Scientist: How does a nanobody grip a site where greasy methionines and leucines sit beside lysines, arginine and backbone groups that need polar partners? The target is a putative polyhydroxyalkanoate system protein from Parvularcula.

Target sequence: MARPVTVTISHEHSKEEARRRLDEGIGKLTSQFGSLAKVKHDWRGDTLDFKVRAMMQSVNGNIDVFDDYVRITVVLPDLLAGMAEKVTNNIQKQGQILLEKK

Starting nanobody: QVQLQESGGGLVQAGGSLRLSCAASGNIYPVEDMGWYRQAPGKERELVASITVLGIALYADSVKGRFTISRDNAKNTVYLQMNSLKPEDTAVYYCAAEYFYPDDDTASDNDDNIYWGQGTQVTVSS

Predicted structure:
Amino acid sequence: MARPVTVTISHEHSKEEARRRLDEGIGKLTSQFGSLAKVKHDWRGDTLDFKVRAMMQSVNGNIDVFDDYVRITVVLPDLLAGMAEKVTNNIQKQGQILLEKK
Amino acid sequence: QVQLQESGGGLVQAGGSLRLSCAASGNIYPVEDMGWYRQAPGKERELVASITVLGIALYADSVKGRFTISRDNAKNTVYLQMNSLKPEDTAVYYCAAEYFYPDDDTASDNDDNIYWGQGTQVTVSS
């Protein structure tokens, strides 16, 4: 049974800058994992739809960008459902770093 | 396109072992992931095990500790060593290979990126 994981991360950027940082972050993941996983993404207005394929599994999700936060939703396949807490924690940490105002 | 040829299926007594092989040939796109699925009568096809080009493996919970997936990248061949077989393992086993098309970077359904073998019957008698 697929299990959705939802994480909310505050930010102090404009929507445009938040989108730019998220796009950069996806690009880094694609480069880092290119031979182990295929990452696809597409912007739909202020929503980034993404799919990660690895080990014949699909992890689908989206990132909704709002004025002062983003909402990240990841749908874990059944084989990875036990990792929901780890996925939540890692998304929170990496998202905060990516959207941190410096 | 990619052609997949399975071998090694058959009839075995419970507790026995079988080794499945599947060779991929044909078009030159790199095969990223290989794996085995199975389908019992009246049930949906399910993932048994998958393995990346670097040898990282994922197993269904029902086969962990009993089945081992491996691959030989030089031959584009994947293997499934099945030990401690149970009647519940009876199914048609399908080899699968996945590759990524160049320029396919949209978030869309990619079922047509997976190639399937014809299947090999594994029957485990009690």
């Amino acid at each position: 049974m697929a299990r959705p994981v939802t994480v909310t991360i505050s930010h102090e950027h404009s929507k445009e800058e938040a989108r730019r940082r998220l796009d950069e972050g996806i690009g880094k993941l694609t480069s880092q994992f290119g031979s182990l996983a295929k990452v696809k993404h597409d912007w739909r207005g202020d929503t980034l739809d993404f799919k990660v394929r690895a080990m014949m599994q699909s992890v689908n999700g989206n990132i909704d960008v709002f004025d002062d936060y983003v909402r990240i939703t990841v749908v874990l396949p059944d084989l990875l459902a036990g990792m929901a807490e780890k996925v939540t924690n890692n998304i929170q940490k990496q998202g905060q770093i990516l959207l941190e105002k410096k | 396109q990619v052609q997949l040829q399975e071998s090694g299926g058959g009839l075995v007594q419970a507790g026995g072992s079988l080794r499945l092989s599947c060779a991929a040939s044909g078009n030159i796109y790199p095969v990223e992931d290989m794996g085995w699925y199975r389908q019992a009568p009246g049930k949906e096809r399910e993932l048994v095990a998958s393995i990346t080009v670097l040898g990282i493996a994922l197993y269904a919970d029902s086969v962990k500790g009993r089945f081992t997936i491996s691959r030989d990248n030089a031959k584009n061949t994947v293997y499934l060593q099945m030990n401690s077989l149970k009647p519940e393992d009876t199914a048609v086993y399908y080899c699968a290979a996945e590759y990524f098309y160049p320029d396919d970077d949209t978030a869309s359904d990619n079922d047509d990126n997976i190639y399937w073998g014809q299947g090999t019957q594994v029957t485990v008698s009690s």

Colleague: It has to combine nonpolar packing with hydrogen bonds and charge pairing. Initially, binder D33 and S50 hydrogen-bond to the backbone around target M55 and M56, while acidic CDR3 residues pair with target K40 and R53. Numbering is sequential along each chain, rather than by an antibody scheme. All structures and effects on binding here are computed, not measured.

Scientist: What does the first round, F100→Y/I114→Q in CDR3, do?

Colleague: It ties in silico with the parent sequence, meaning the best design so far, which therefore stays. Y100 keeps phenylalanine's contact with target K38 but loses target R53. Position 114 remains peripheral, and binder E98 picks up target M56.

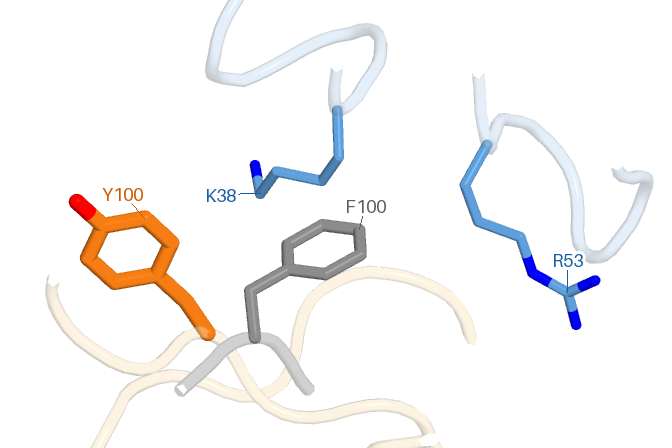
F100→Y near target K38 and R53, with the old side chain gray, the new one orange and target residues blue. Only one of the repeated predictions is pictured each time, with dashes for its possible hydrogen bonds; the description keeps to bonds found in a majority of the models.

Scientist: And G35→D in CDR1?

Colleague: That underperforms badly in silico. Glycine only grazes target M56, and the variant cannot be placed reliably. Aspartate probably brings bulk and charge too close to that nonpolar side chain.

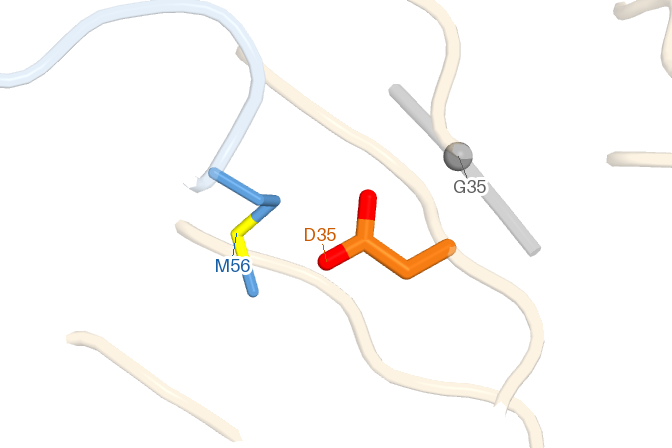
G35→D beside target M56.

Scientist: What about D105→E/I114→R in CDR3?

Colleague: The pair underperforms. The original residues lightly touch target K40 and R53, respectively, but the variant has no dependable binding geometry, so contacts cannot say which substitution is responsible.

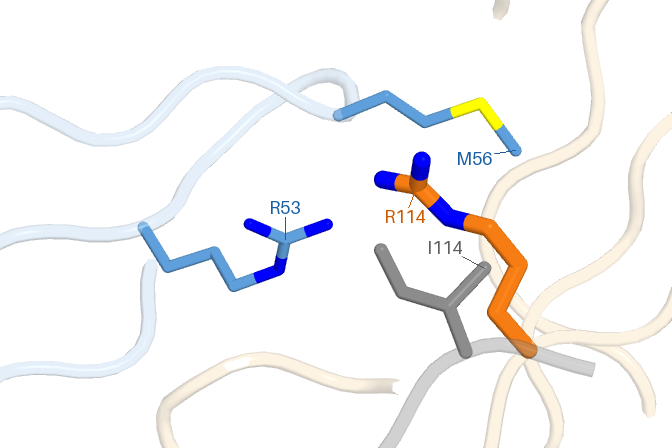
I114→R near target R53 and M56.

Scientist: How does Y101→V fare in the same loop?

Colleague: It comes out about level and is not kept. Tyrosine's faint contact with target K38 disappears, as do binder D104's backbone bond to that lysine and binder F100's contact with target R53, all at little apparent cost.

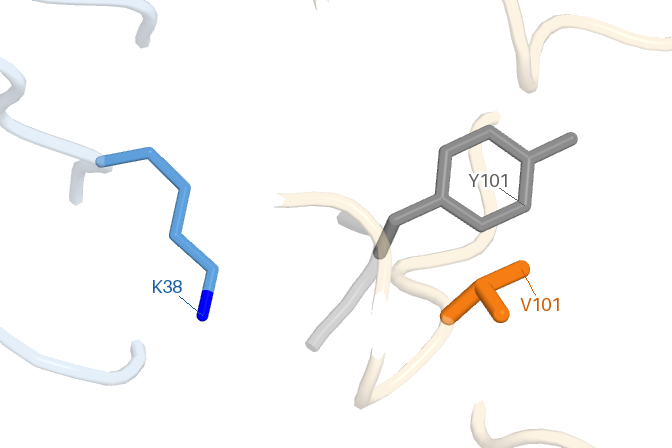
Y101→V beside target K38.

Scientist: What happens with E32→H/D33→M in CDR1?

Colleague: It underperforms by a wide margin. In the parent sequence, E32 skims target S35, while D33 bonds to the backbone of target M55 and M56. The variant has no trustworthy placement. Methionine cannot reproduce those bonds, a plausible cause, though histidine may contribute.

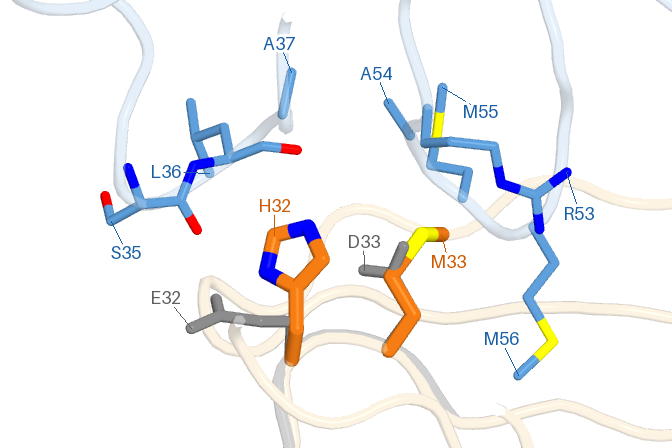
E32→H/D33→M laid onto the earlier pose, near target S35, R53, M55 and M56.

Scientist: And E32→S alone?

Colleague: This outperforms in silico and becomes the parent sequence. Serine makes no lasting contact, but neighboring binder V31 now rests against target S35, while binder F100 leaves target R53. The smaller, neutral side chain may let the loop settle differently.

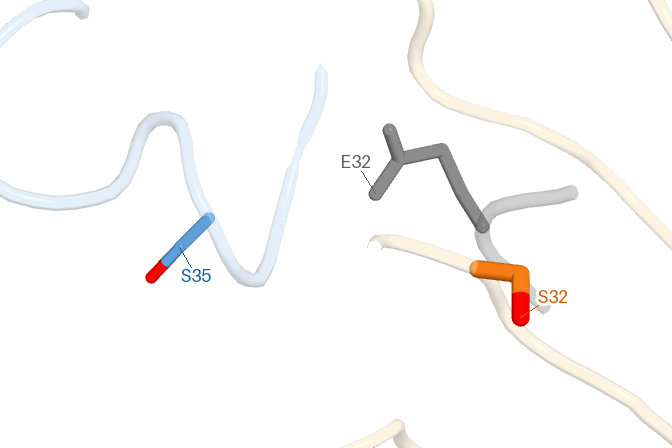
E32→S near target S35.

Scientist: What does L54→W do in CDR2?

Colleague: It underperforms. Leucine lies against target L36, and tryptophan reaches both that residue and target S35. The broader contact does not explain the loss, although the large ring may fit this helix awkwardly.

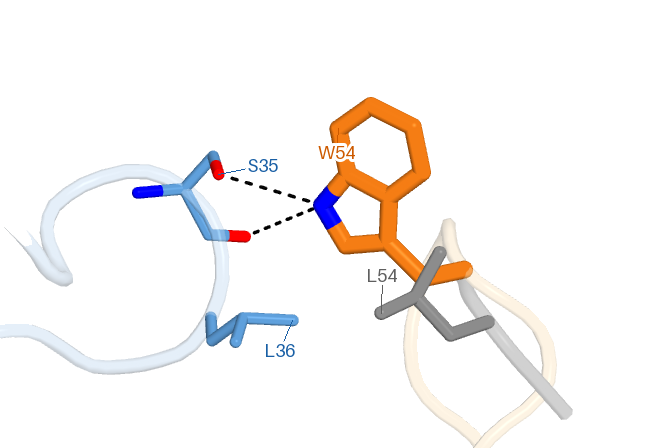
L54→W beside target S35 and L36.

Scientist: How about S32→D/N110→S, spanning CDR1 and CDR3?

Colleague: The result is a draw, so the parent sequence stands. D32 brushes target S35, and position 110 loses a marginal contact with target K40. Binder F100 gains target A37 and R53, and binder Y101 gains a backbone bond to target K38. Losing V31's packing and D104's salt bridge to that lysine may offset these gains for the binder.

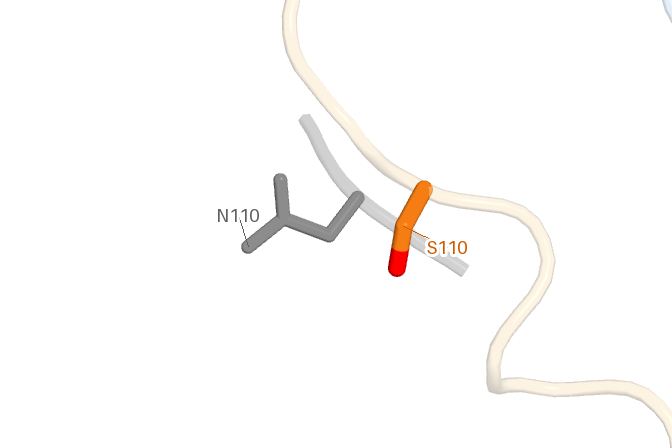
N110→S, with no target residue close enough to draw.

Scientist: And D105→T in CDR3?

Colleague: It makes no appreciable difference and is not adopted in this round. Neither aspartate nor threonine holds a consistent contact with the target.

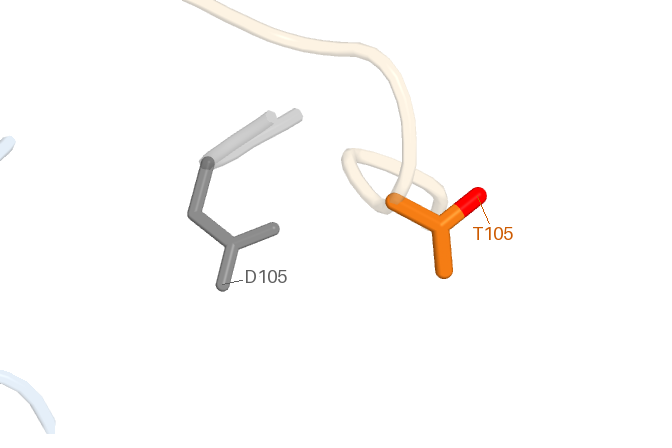
D105→T, with the old binder laid onto the new pose and no target residue close enough to draw.

Scientist: What comes of T52→Y/L54→F in CDR2?

Colleague: The variant underperforms severely in silico. T52 originally skirts target M55 and L54 meets target L36, but with two aromatic rings no convincing complex emerges. Crowding is a reasonable guess, without singling out either substitution.

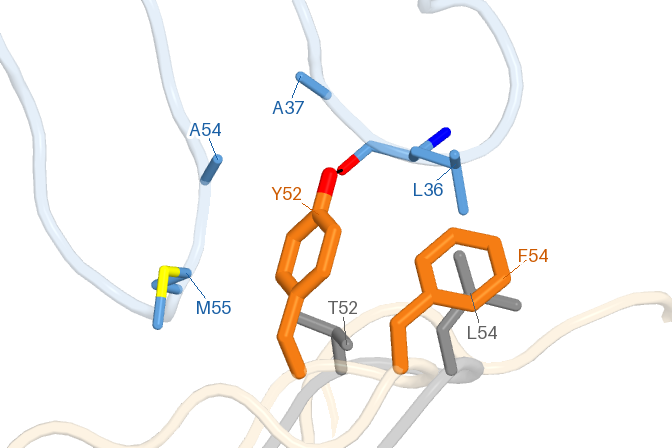
T52→Y/L54→F near target L36, A37, A54 and M55.

Scientist: What about D105→T/T106→K in CDR3?

Colleague: Together they outperform the parent sequence, and both carry forward. Neither position had a stable contact. Now T105 forms a backbone-to-backbone hydrogen bond with target H41, and K106 lies against target D42. Binder F100 also spreads onto target S35, A37 and R53. Since threonine alone changes little, lysine seems to make the difference, alone or with it, perhaps by drawing the loop toward the target's aspartate.

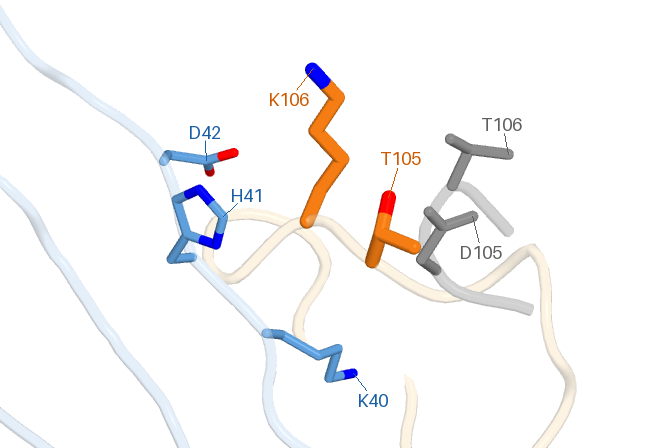
D105→T/T106→K near target K40, H41 and D42, with the old binder laid onto the new pose.

Scientist: How does V53→I in CDR2 compare?

Colleague: It roughly matches the parent sequence, so valine stays. Light contacts with target S35 and L36 become firmer packing on S35, but binder framework residue Y37 loses its bond to the backbone of target M56.

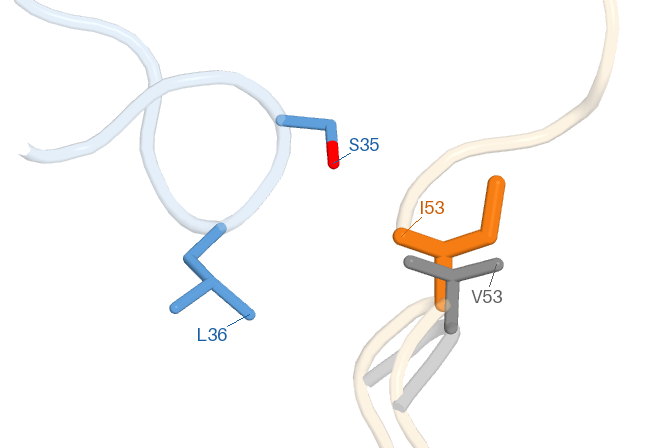
V53→I beside target S35 and L36.

Scientist: And G35→S/A107→V, in CDR1 and CDR3?

Colleague: This round underperforms heavily. V107 retains alanine's contacts with target K40, H41, D42 and F50. The new serine presses on target M56 where glycine hardly reached it, and binder D33, Y37 and A96 lose interactions with that methionine. Alongside G35→D, this suggests the methionine needs the space glycine leaves, though serine is not tested alone.

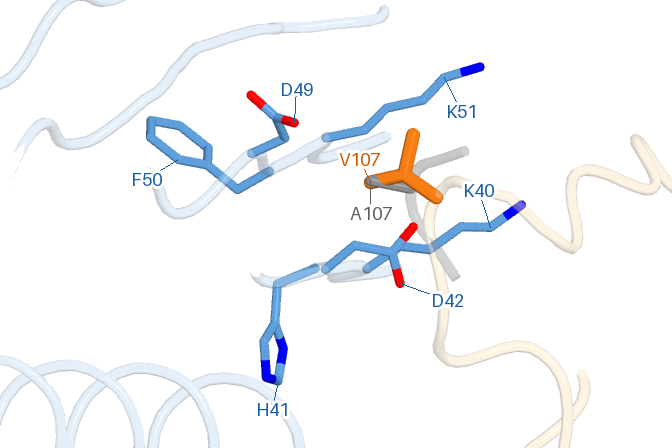
A107→V among target K40, H41, D42, D49, F50 and K51.

Scientist: What does D104→L/D112→N do in CDR3?

Colleague: It underperforms in silico. D104 had a salt bridge to target K40 and a backbone bond to target K38, whereas leucine merely grazes target T30. N112 loses aspartate's salt bridge to target R53. Removing both negative charges likely weakens the match to this basic patch.

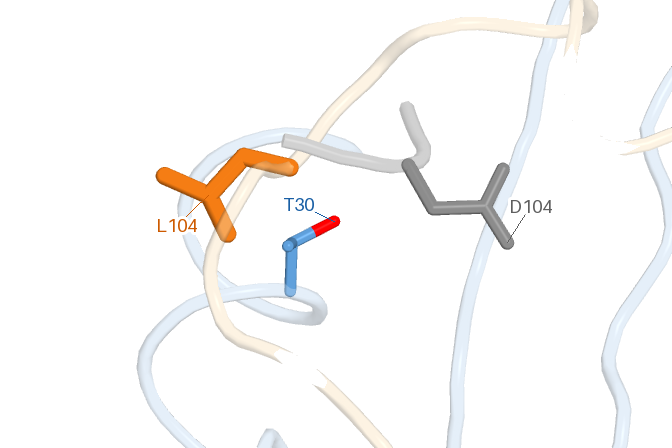
D104→L near target T30, with the old binder laid onto the new pose.

Scientist: How does L54→W fare on the current parent sequence?

Colleague: Again it underperforms. Tryptophan keeps leucine's contact with target L36 and adds a hydrogen bond to target S35. However, binder F100 leaves that serine and binder Y37 loses its bond to target M56, so accommodating the ring may disturb other contacts.

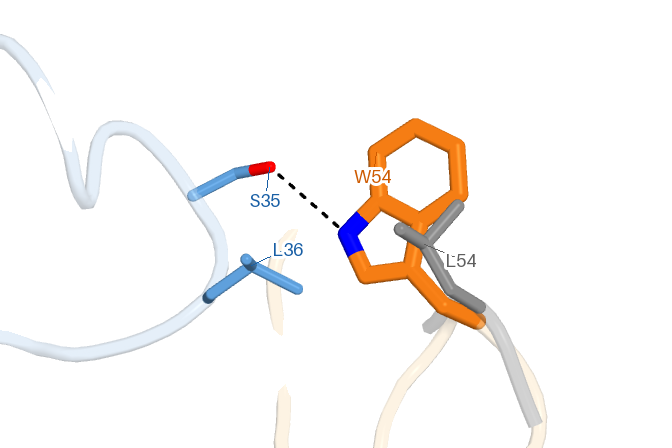
L54→W with target S35 and L36.

Scientist: And D33→S/S50→G, across CDR1 and CDR2?

Colleague: The pair underperforms sharply. Both original residues bond to the backbone of target M55 and nestle against target M56, and without them the binder's placement is uncertain. Shortening both probably removes a polar anchor.

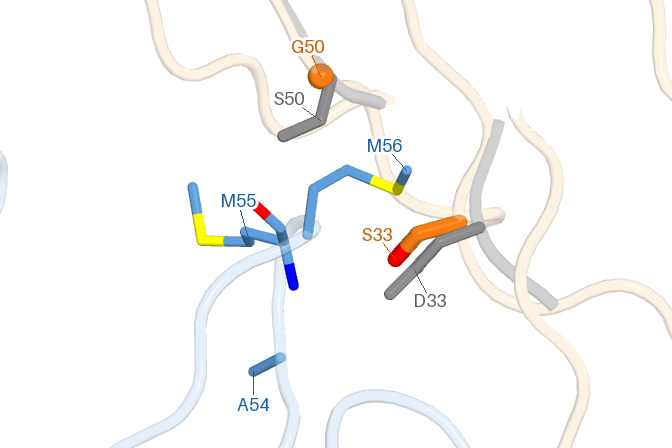
D33→S/S50→G near target A54, M55 and M56.

Scientist: What about I56→L/A107→L, in CDR2 and CDR3?

Colleague: That outperforms in silico and becomes the parent sequence. Binder L56 sits against target M55, which isoleucine scarcely reached. L107 keeps alanine's contacts, including the backbone bond to target D42, and extends its packing to target D42, D49 and K51. Leucine can cover the carbon portions of charged side chains, so fuller packing is a likely reason, though either substitution could be responsible.

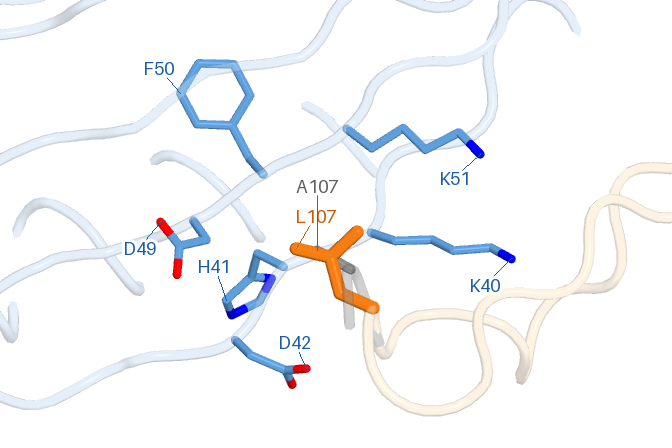
A107→L among target K40, H41, D42, D49, F50 and K51.

Scientist: How does D33→V/F100→Y do, in CDR1 and CDR3?

Colleague: It underperforms. Valine touches target M55 and M56 but gives up aspartate's hydrogen bond. Tyrosine now bonds to the backbone of both methionines, while binder Y101 and D104 lose their backbone bonds to target K38. The hydroxyl may partly replace the aspartate at the cost of shifting CDR3.

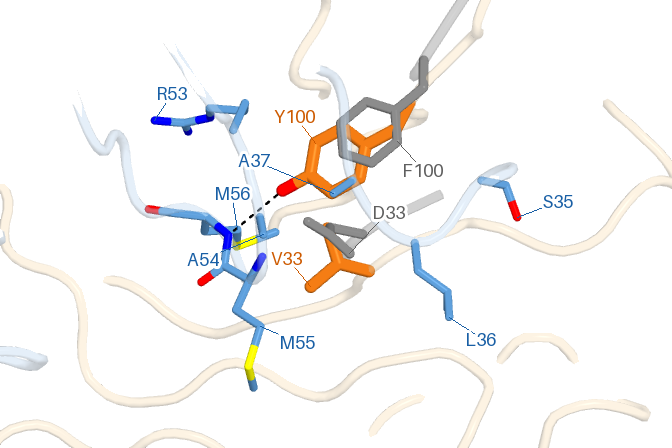
D33→V/F100→Y near target S35, L36, R53, M55 and M56.

Scientist: Which design is best overall?

Colleague: The one carrying E32→S/I56→L/D105→T/T106→K/A107→L. It far outperforms the start in silico, with moderate confidence in its predicted interface.

Final sequence: QVQLQESGGGLVQAGGSLRLSCAASGNIYPVSDMGWYRQAPGKERELVASITVLGLALYADSVKGRFTISRDNAKNTVYLQMNSLKPEDTAVYYCAAEYFYPDDTKLSDNDDNIYWGQGTQVTVSS

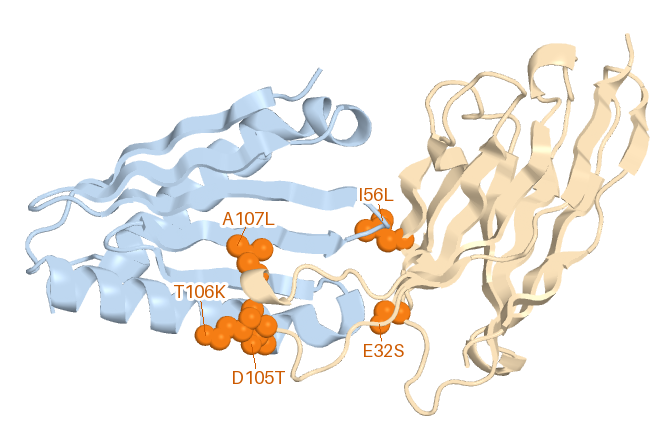
The final complex, with the target pale blue, the binder pale orange and side chains that differ from the start as orange spheres.

Scientist: So what does this target want from a binder?

Colleague: The predictions favor a cradle for target M55 and M56. Binder D33, Y37 and S50 supply hydrogen bonds to their backbone, G35 leaves room, and T52, L56, L58 and A96 provide packing. Nearby, they favor leucine at binder position 54 against target L36, and a short side chain at binder position 32.

In CDR3, the favored design lays F100 across target S35 to K38, makes backbone hydrogen bonds along the target strand, and pairs acidic E98, D104 and D112 with the basic patch of target K40, K51 and R53. Its T105, K106 and nonpolar L107 extend the interface around target H41 and D42.

The predictions argue against enlarging binder position 35, putting bulky aromatics at 54, or stripping away the polar anchors and acidic partners, even when a replacement adds contacts of its own.